# Designing a minibinder against HypA, mutation by mutation

How does a small protein hold on to a surface that is part helix and part strand, with oily side chains interspersed among charged ones? Any polar group it covers gives up water and needs another partner. That is the problem posed by this site on the hydrogenase maturation factor HypA, from the Terrabacteria group. Every structure and binding effect described here is a computed prediction, not a measurement.

Target sequence: MHELPITENILSIALKHAQAAGARRVTDIHIVLGKFSSIVDDSVQFYWDLISGGTICEGARLHFQRLTPRMRCQDCQHEFEVTGEIQPCPQCNSLNLTLLSGDEFYLESIEIER

Starting binder, 64 residues: SDEVEEIAQAKINLILDLFKDSKNIRLKIKIDLKEEDGKRKIRYIIRVKDGDEIEEFEFELEEN

Predicted starting complex, target first:
């Protein structure tokens, strides 16, 4: 159920912009989410298949892009990518780190035919 | 917002008027949604295929 409200929100946003552009059909949906997000691609796809029926988004291909987290060391300002485990700054070994990106979830773009 | 949507429709329709005499056009639109400094930017990329020719138009609107 966690993915259902998010999938509904994506569909709502896609329909809004597609209708404003005079679309007859939405062919592609591009979704960006953080690599460590708890959102599961297959669950989003499952709910999409259920809720998009009868809309101009029916049958659209979903494209998921996972973003690798990026961190900044607050002690030396070095920026680096994190591959899955919390790690110290590779430059100065500090643990004083700030997340720059990688916790996102959003609709990046849609492609339509008119 | 409804204002942004109306402006987008108007701009797309103006682009389409350039091809009103063409018989075989295909229209694909990519709509990029970006957020910058707390503002939503919506970029429209309109690709018009008229026979063997492809023309591309682009505009951006800001929401918030």
């Amino acid at each position: 159920m966690h993915e259902l409200p998010i999938t509904e929100n994506i569909l709502s946003i896609a329909l809004k912009h597609a209708q404003a552009a005079g679309a007859r059909r939405v062919t592609d949906i591009h979704i960006v989410l953080g690599k460590f997000s708890s959102i599961v691609d297959d669950s989003v796809q499952f709910y999409w298949d259920l809720i998009s029926g009868g809309t101009i988004c029916e049958g659209a291909r979903l494209h998921f892009q996972r973003l690798t987290p990026r961190m900044r060391c607050q002690d030396c300002q070095h920026e680096f990518e994190v591959t899955g485990e919390i790690q110290p700054c590779p430059q100065c070994n500090s643990l004083n780190l700030t997340l720059l990106s990688g916790d996102e979830f959003y609709l990046e773009s849609i492609e339509i035919e008119r | 917002s409804d204002e942004v949507e109306e402006i987008a429709q108007a701009k797309i329709n103006l682009i389409l008027d350039l091809f009103k005499d063409s018989k075989n056009i295909r229209l694909k639109i990519k709509i990029d949604l970006k957020e910058e400094d707390g503002k939503r930017k919506i970029r429209y990329i309109i690709r018009v295929k008229d026979g063997d020719e492809i023309e591309e138009f682009e505009f951006e609107l800001e929401e918030n």

The binder's first strand pairs with the target's strand from Glu108 to the terminal Arg114, while its first helix meets the target's Lys16, Ala20, Ala21 and Arg114. Each mutant is made from the running best, initially this design, and compared with it. Mutations are always in the binder.

## Gln9Val/Ile12Tyr

Q: In the binder's helix, Gln9 rests on the target's Ala20 and hydrogen-bonds to its backbone, while Ile12 touches the target's Ala21. True or false: Gln9Val/Ile12Tyr would cost the binder some binding.

A: True, predicted binding is lost, and no reliable complex emerges. Valine cannot make that hydrogen bond and tyrosine may be too bulky, but either could be responsible.

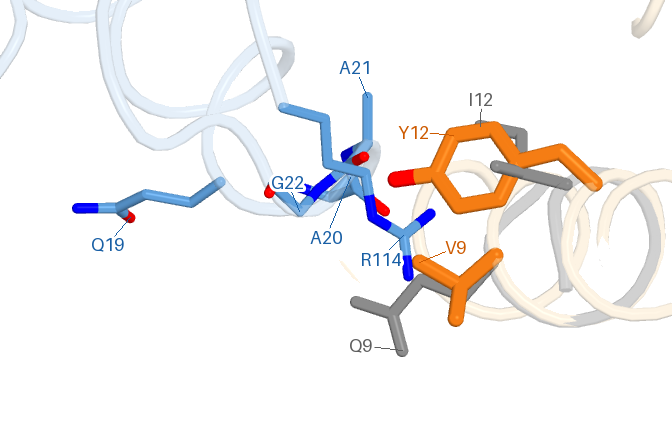
Gln9Val/Ile12Tyr overlaid on the earlier pose near the target's Ala20 and Ala21, with old side chains gray, new ones orange and target residues blue. Each close-up shows one of several predicted models, with close polar atoms joined by dashes; a bond that most other predictions lack is treated as absent in the text.

## Lys49Arg

Q: Lys49, in the binder's second strand, has no lasting contact with the target. Is Lys49Arg an upgrade over the running best?

A: No, it's a large predicted downgrade, with no trustworthy pose. The contacts don't explain this; perhaps the starting complex is only marginally stable.

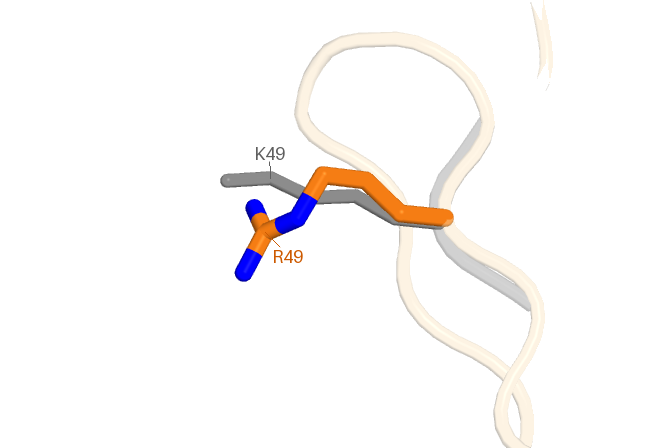
Lys49Arg overlaid on the earlier pose, with no target residue close enough to draw.

## Lys30Met/Leu33Phe

Q: On the binder's pairing strand, Lys30 lies against the target's Glu111. Leu33 touches the target's His17 and Leu107 and pairs with its Glu108 backbone. Does Lys30Met/Leu33Phe bring about stronger binding?

A: No, predicted binding weakens, and the binder's placement becomes uncertain. Losing a positive charge beside a glutamate could hurt, as could fitting a ring into leucine's space.

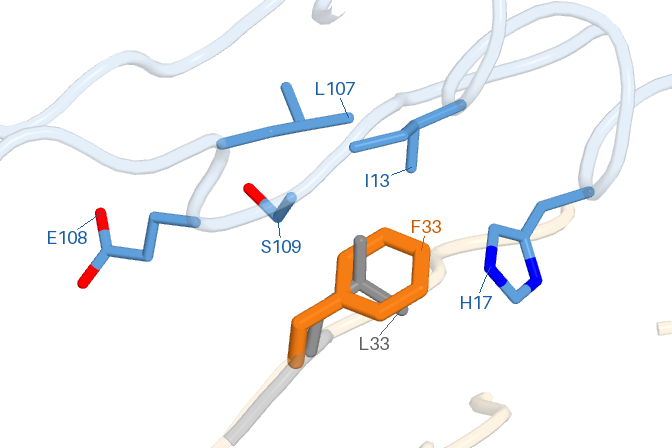
Leu33Phe overlaid on the earlier pose near the target's Ile13, His17 and Leu107.

## Ile31Val

Q: Ile31, midway along the pairing strand, nestles against the target's His17 and Ile110 and forms a backbone hydrogen bond with the latter. True or false: Ile31Val would cost some binding.

A: True, and the predicted loss is large, leaving no dependable pose. Valine suits strands but is one carbon smaller, so a close fit probably matters here.

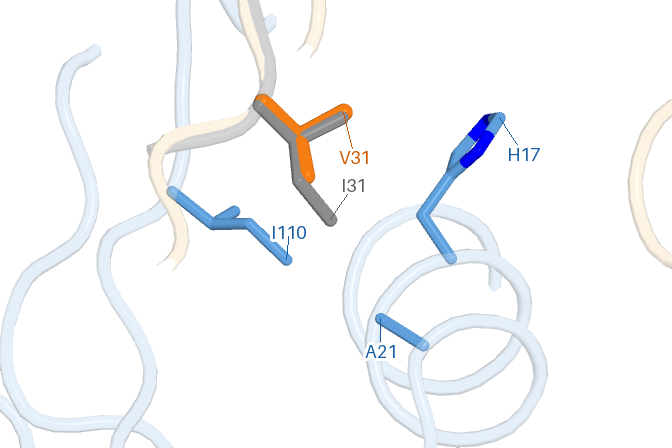
Ile31Val overlaid on the earlier pose near the target's His17, Ala21 and Ile110.

## Ile42Glu

Q: Ile42 reaches from the binder's second strand to the target's His17. Is Ile42Glu an upgrade?

A: No, it's a predicted downgrade, and the docking is uncertain. Glutamate can partner histidine, but here it probably puts a charge where nonpolar packing is needed.

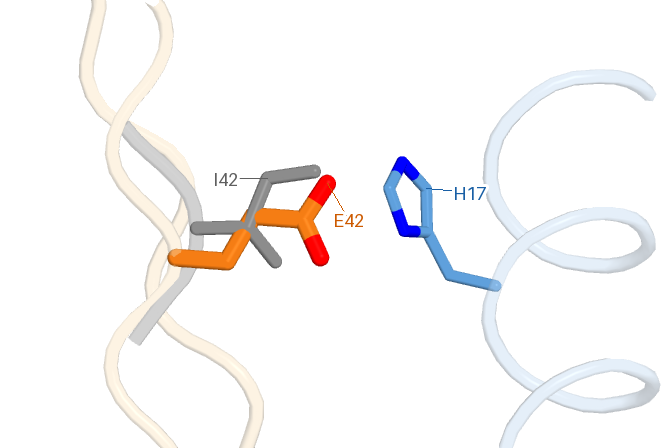
Ile42Glu beside the target's His17.

## Gln9Leu/Ile29Thr

Q: The binder's Gln9 hydrogen-bonds to the target's Ala20, and its strand residue Ile29 meets the target's Ile112 through both backbone and side chain. Does Gln9Leu/Ile29Thr strengthen binding?

A: No, binding weakens in the prediction, which settles on no clear pose. Leucine forfeits a hydrogen bond and threonine offers less oily surface; their effects cannot be separated.

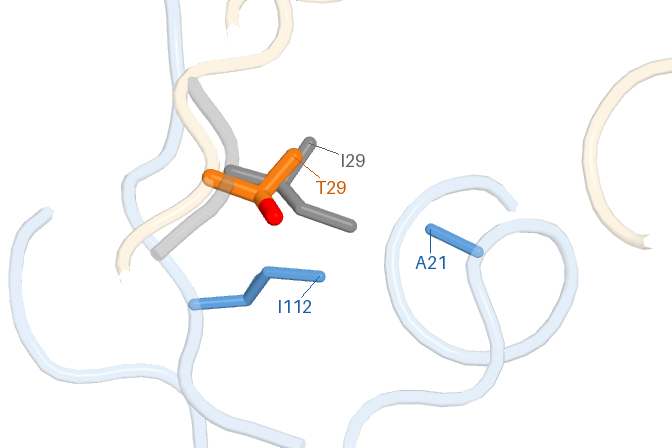
Ile29Thr beside the target's Ala21 and Ile112.

## Glu5Gln/Leu33Ala

Q: Glu5, in the binder's helix, touches the target's Ala20 and forms a salt bridge with its Lys16. The binder's Leu33 covers the target's His17 and Leu107. True or false: Glu5Gln/Leu33Ala would cost some binding.

A: True, computed binding falls, with no convincing complex. Removing the charge or shortening the nonpolar side chain could each account for it.

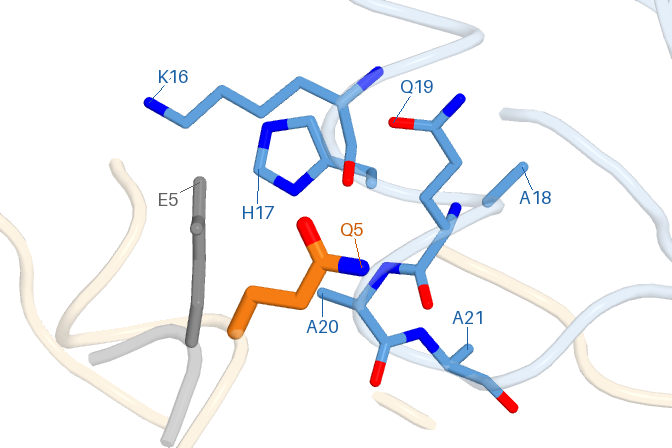
Glu5Gln overlaid on the earlier pose near the target's Lys16 and Ala20.

## Leu27Met/Asp32Pro

Q: On the pairing strand, Leu27 leans on the target's Arg114 and bonds to its backbone, while Asp32 only grazes the target's Glu108 and Ser109. Is Leu27Met/Asp32Pro an upgrade?

A: No, it's a predicted downgrade, with the pose left in doubt. Proline lacks a backbone NH and tends to disrupt sheets, making it the likelier cause, though methionine may contribute.

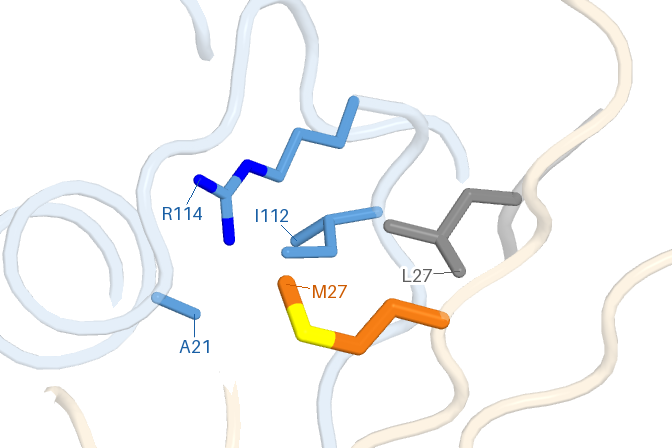
Leu27Met overlaid on the earlier pose near the target's Ala21, Ile112 and Arg114.

## Lys30Glu

Q: The binder's Lys30 sits against Glu111 on the target's strand. Does Lys30Glu bring about stronger binding?

A: No, predicted binding weakens sharply, and no firm pose remains. Two neighboring carboxylates probably repel. Both mutants that remove this lysine lose ground, consistent with a useful positive charge.

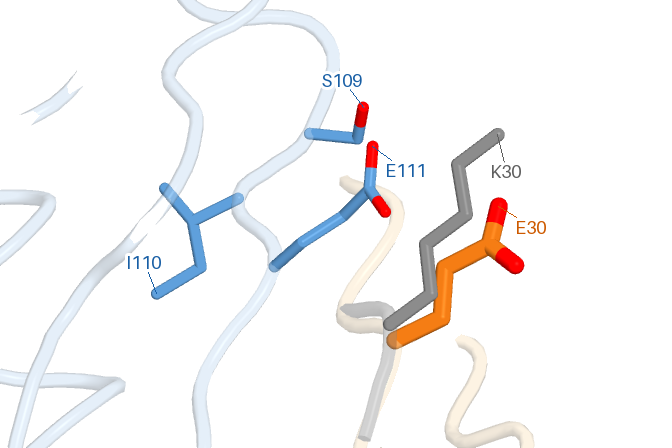
Lys30Glu overlaid on the earlier pose near the target's Ser109, Ile110 and Glu111.

## Leu16Glu

Q: Leu16, in the binder's helix, rests against the target's Arg114. True or false: Leu16Glu would cost some binding.

A: False; it gains a great deal of predicted binding. Glu16 forms a salt bridge with Arg114, and the binder's Ile12 now touches that arginine too. The charge pair likely holds the flexible side chain in place. This mutant becomes the running best.

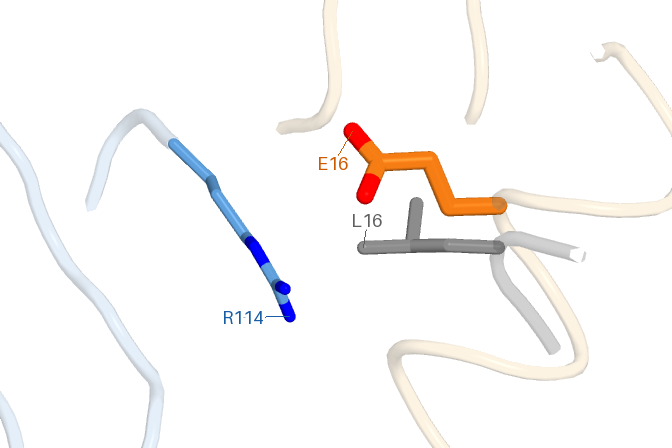
Leu16Glu beside the target's Arg114.

## Gln9Asn/Ile31Leu

Q: The binder's Gln9 bonds to the target's Ala20 backbone, and its Ile31 fits against the target's His17 and Ile110. Is Gln9Asn/Ile31Leu an upgrade over the running best?

A: No, it's a predicted downgrade. Asn9 keeps the hydrogen bond and adds one to the target's Arg114, while Leu31 also reaches the target's Ile112. Packing on Arg114 shifts from the binder's Leu27 to its Ile29. These added contacts don't explain the loss, though leucine may suit the strand less well than isoleucine.

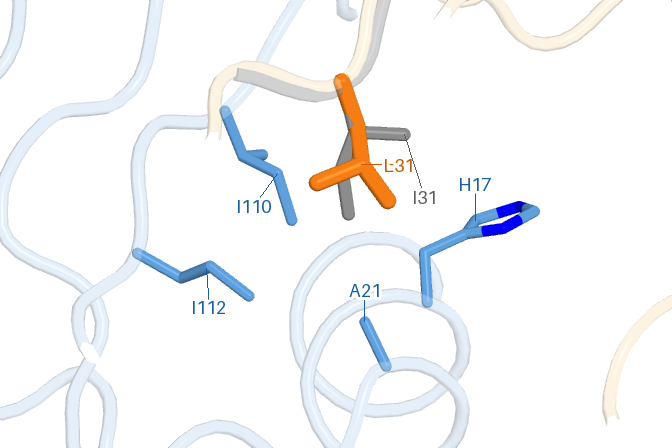
Ile31Leu beside the target's His17, Ile110 and Ile112.

## Asp32Asn/Leu33His

Q: The binder's Asp32 just brushes the target's Glu108 and Ser109, and its Leu33 touches the target's His17 and Leu107. Does Asp32Asn/Leu33His strengthen binding?

A: No, predicted binding weakens greatly. Asn32 meets Ser109 and His33 hydrogen-bonds to His17, but the Leu107 contact disappears, as does that between the binder's Ile42 and His17. A polar bond may be poor compensation for lost packing. Every replacement of Leu33 fares badly, though always alongside another mutation.

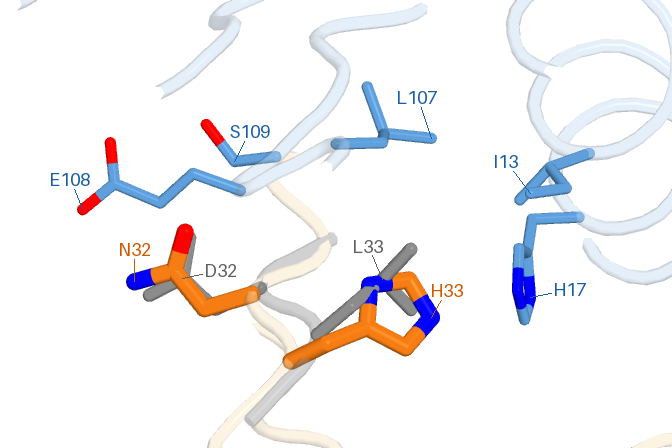
Asp32Asn/Leu33His beside the target's His17, Leu107, Glu108 and Ser109.

## Glu55Asp

Q: Glu55, in the binder's third strand, makes no persistent target contact. True or false: Glu55Asp would cost some binding.

A: False; predicted binding is retained. Asp55 also stays clear of the target and keeps the charge, which likely explains the indifference. The running best is unchanged.

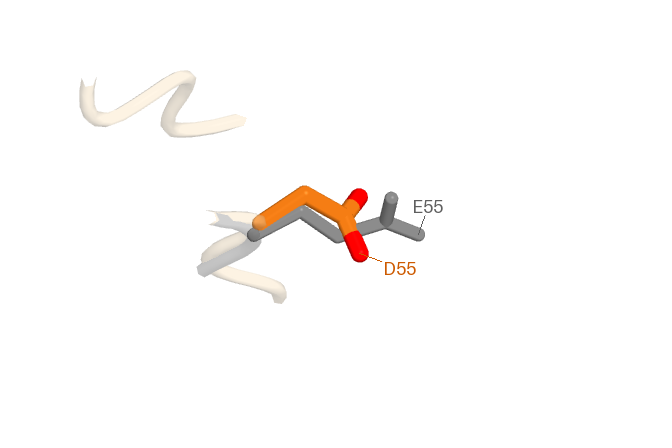
Glu55Asp, with no target residue close enough to draw.

## Ile12Glu

Q: The binder's helical Ile12 now touches the target's Ala21 and Arg114. Is Ile12Glu an upgrade?

A: No, it's a steep predicted downgrade, with no credible pose. Although an arginine is nearby, this position probably needs a compact nonpolar side chain against the alanine, which would also fit the tyrosine mutant's result.

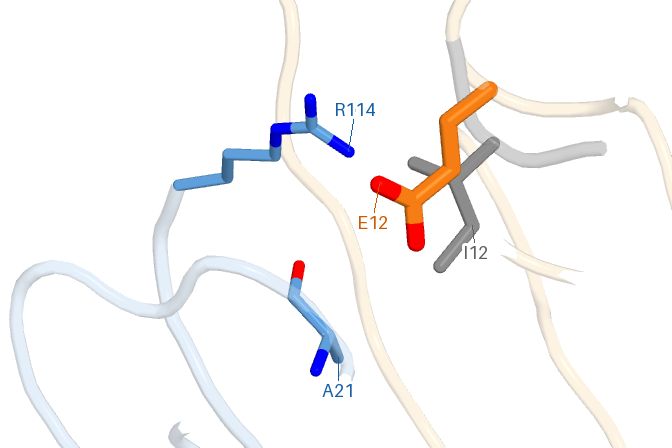
Ile12Glu overlaid on the earlier pose near the target's Ala21 and Arg114.

## Glu53Lys

Q: Glu53, in the binder's third strand, has no regular partner on the target. Does Glu53Lys bring about stronger binding?

A: No; predicted binding roughly matches the running best, which stays. Lys53 finds no partner either, so the reversed charge is presumably too remote to matter.

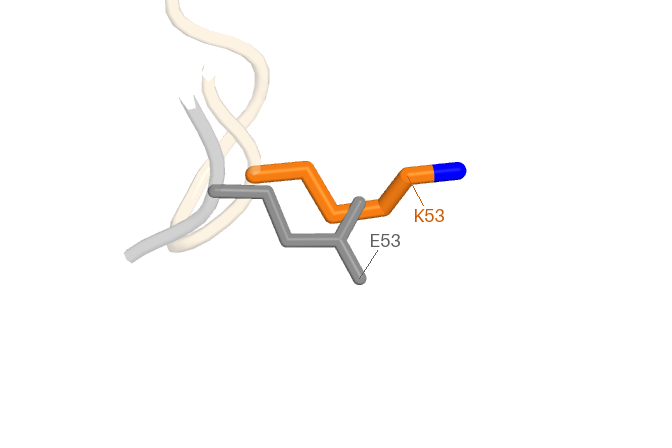
Glu53Lys, with no target residue near enough to show.

## Ile29Ser

Q: The binder's Ile29 pairs with the backbone of the target's Ile112 and presses on its side chain. True or false: Ile29Ser would cost some binding.

A: True, much predicted binding is lost. Ser29 keeps both contacts, but a small polar group probably covers Ile112 poorly and supports the strand less well. The threonine mutant points the same way.

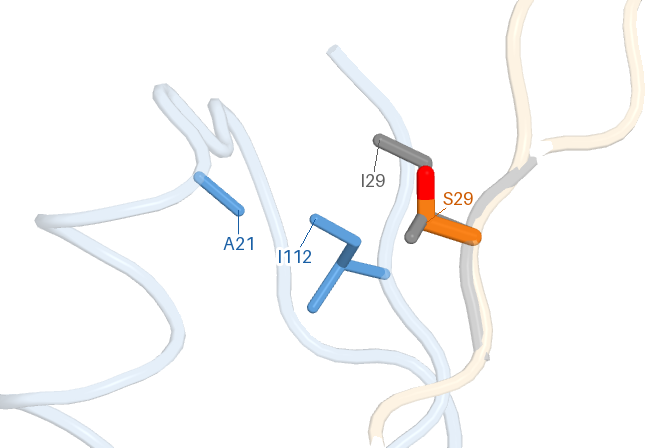
Ile29Ser beside the target's Ala21 and Ile112.

## Leu27Val/Asp32Glu

Q: The binder's Leu27 pairs with and touches the target's Arg114, while its Asp32 skims the target's Glu108 and Ser109. Is Leu27Val/Asp32Glu an upgrade?

A: Yes, it's a predicted upgrade and becomes the running best. Val27 keeps both Arg114 contacts, Glu32 settles against Ser109, and the binder's Ile29 gains contact with Arg114. Both new residues favor strands more than those they replace, which may steady the pairing, but neither can be credited alone.

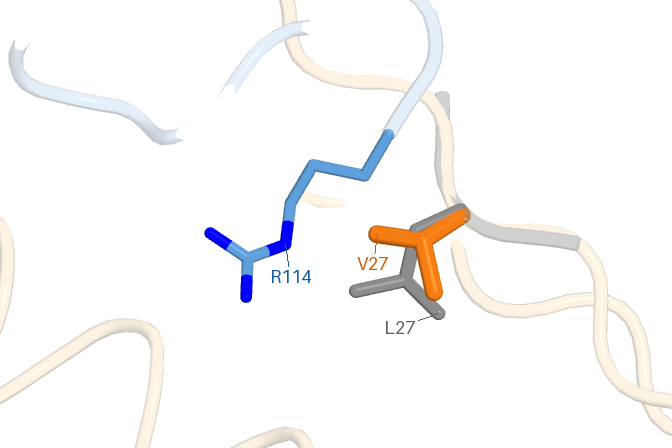
Leu27Val beside the target's Arg114.

## The resulting design

The best design overall carries Leu16Glu/Leu27Val/Asp32Glu. Its interface is modelled with confidence, and its predicted binding is far better than at the start.

Final sequence: SDEVEEIAQAKINLIEDLFKDSKNIRVKIKIELKEEDGKRKIRYIIRVKDGDEIEEFEFELEEN

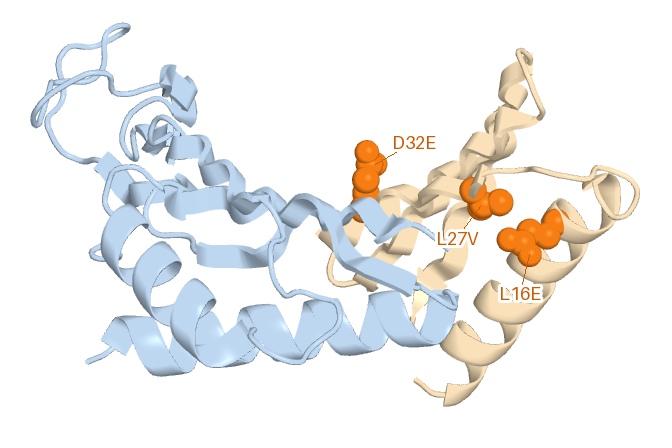
The final complex, with the target pale blue, the binder pale orange and the changed side chains as orange spheres.

## What this target wants

The predictions favor an unbroken binder strand whose positions 27, 29, 31 and 33 pair with the target's backbone at Arg114, Ile112, Ile110 and Glu108. Their side chains do best when aliphatic: Val27, Ile29, Ile31 and Leu33, with the binder's Ile42 helping to cover the target's His17. Between them, the binder's Lys30 suits the target's Glu111, and its Glu32 lies on the target's Ser109.

On the binder's helix, the clearest predicted gain comes from Glu16 pairing with the target's Arg114, beside a nonpolar Ile12 and a hydrogen-bonding Asn13. The binder's Glu5 retains its salt bridge to the target's Lys16.

The predictions disfavor acids at binder positions 12, 30 and 42, smaller side chains at 29 and 31, and, less certainly, replacing Leu33 or putting proline in the pairing strand. An added hydrogen bond is no guarantee of better predicted binding, especially when nonpolar packing is lost with it.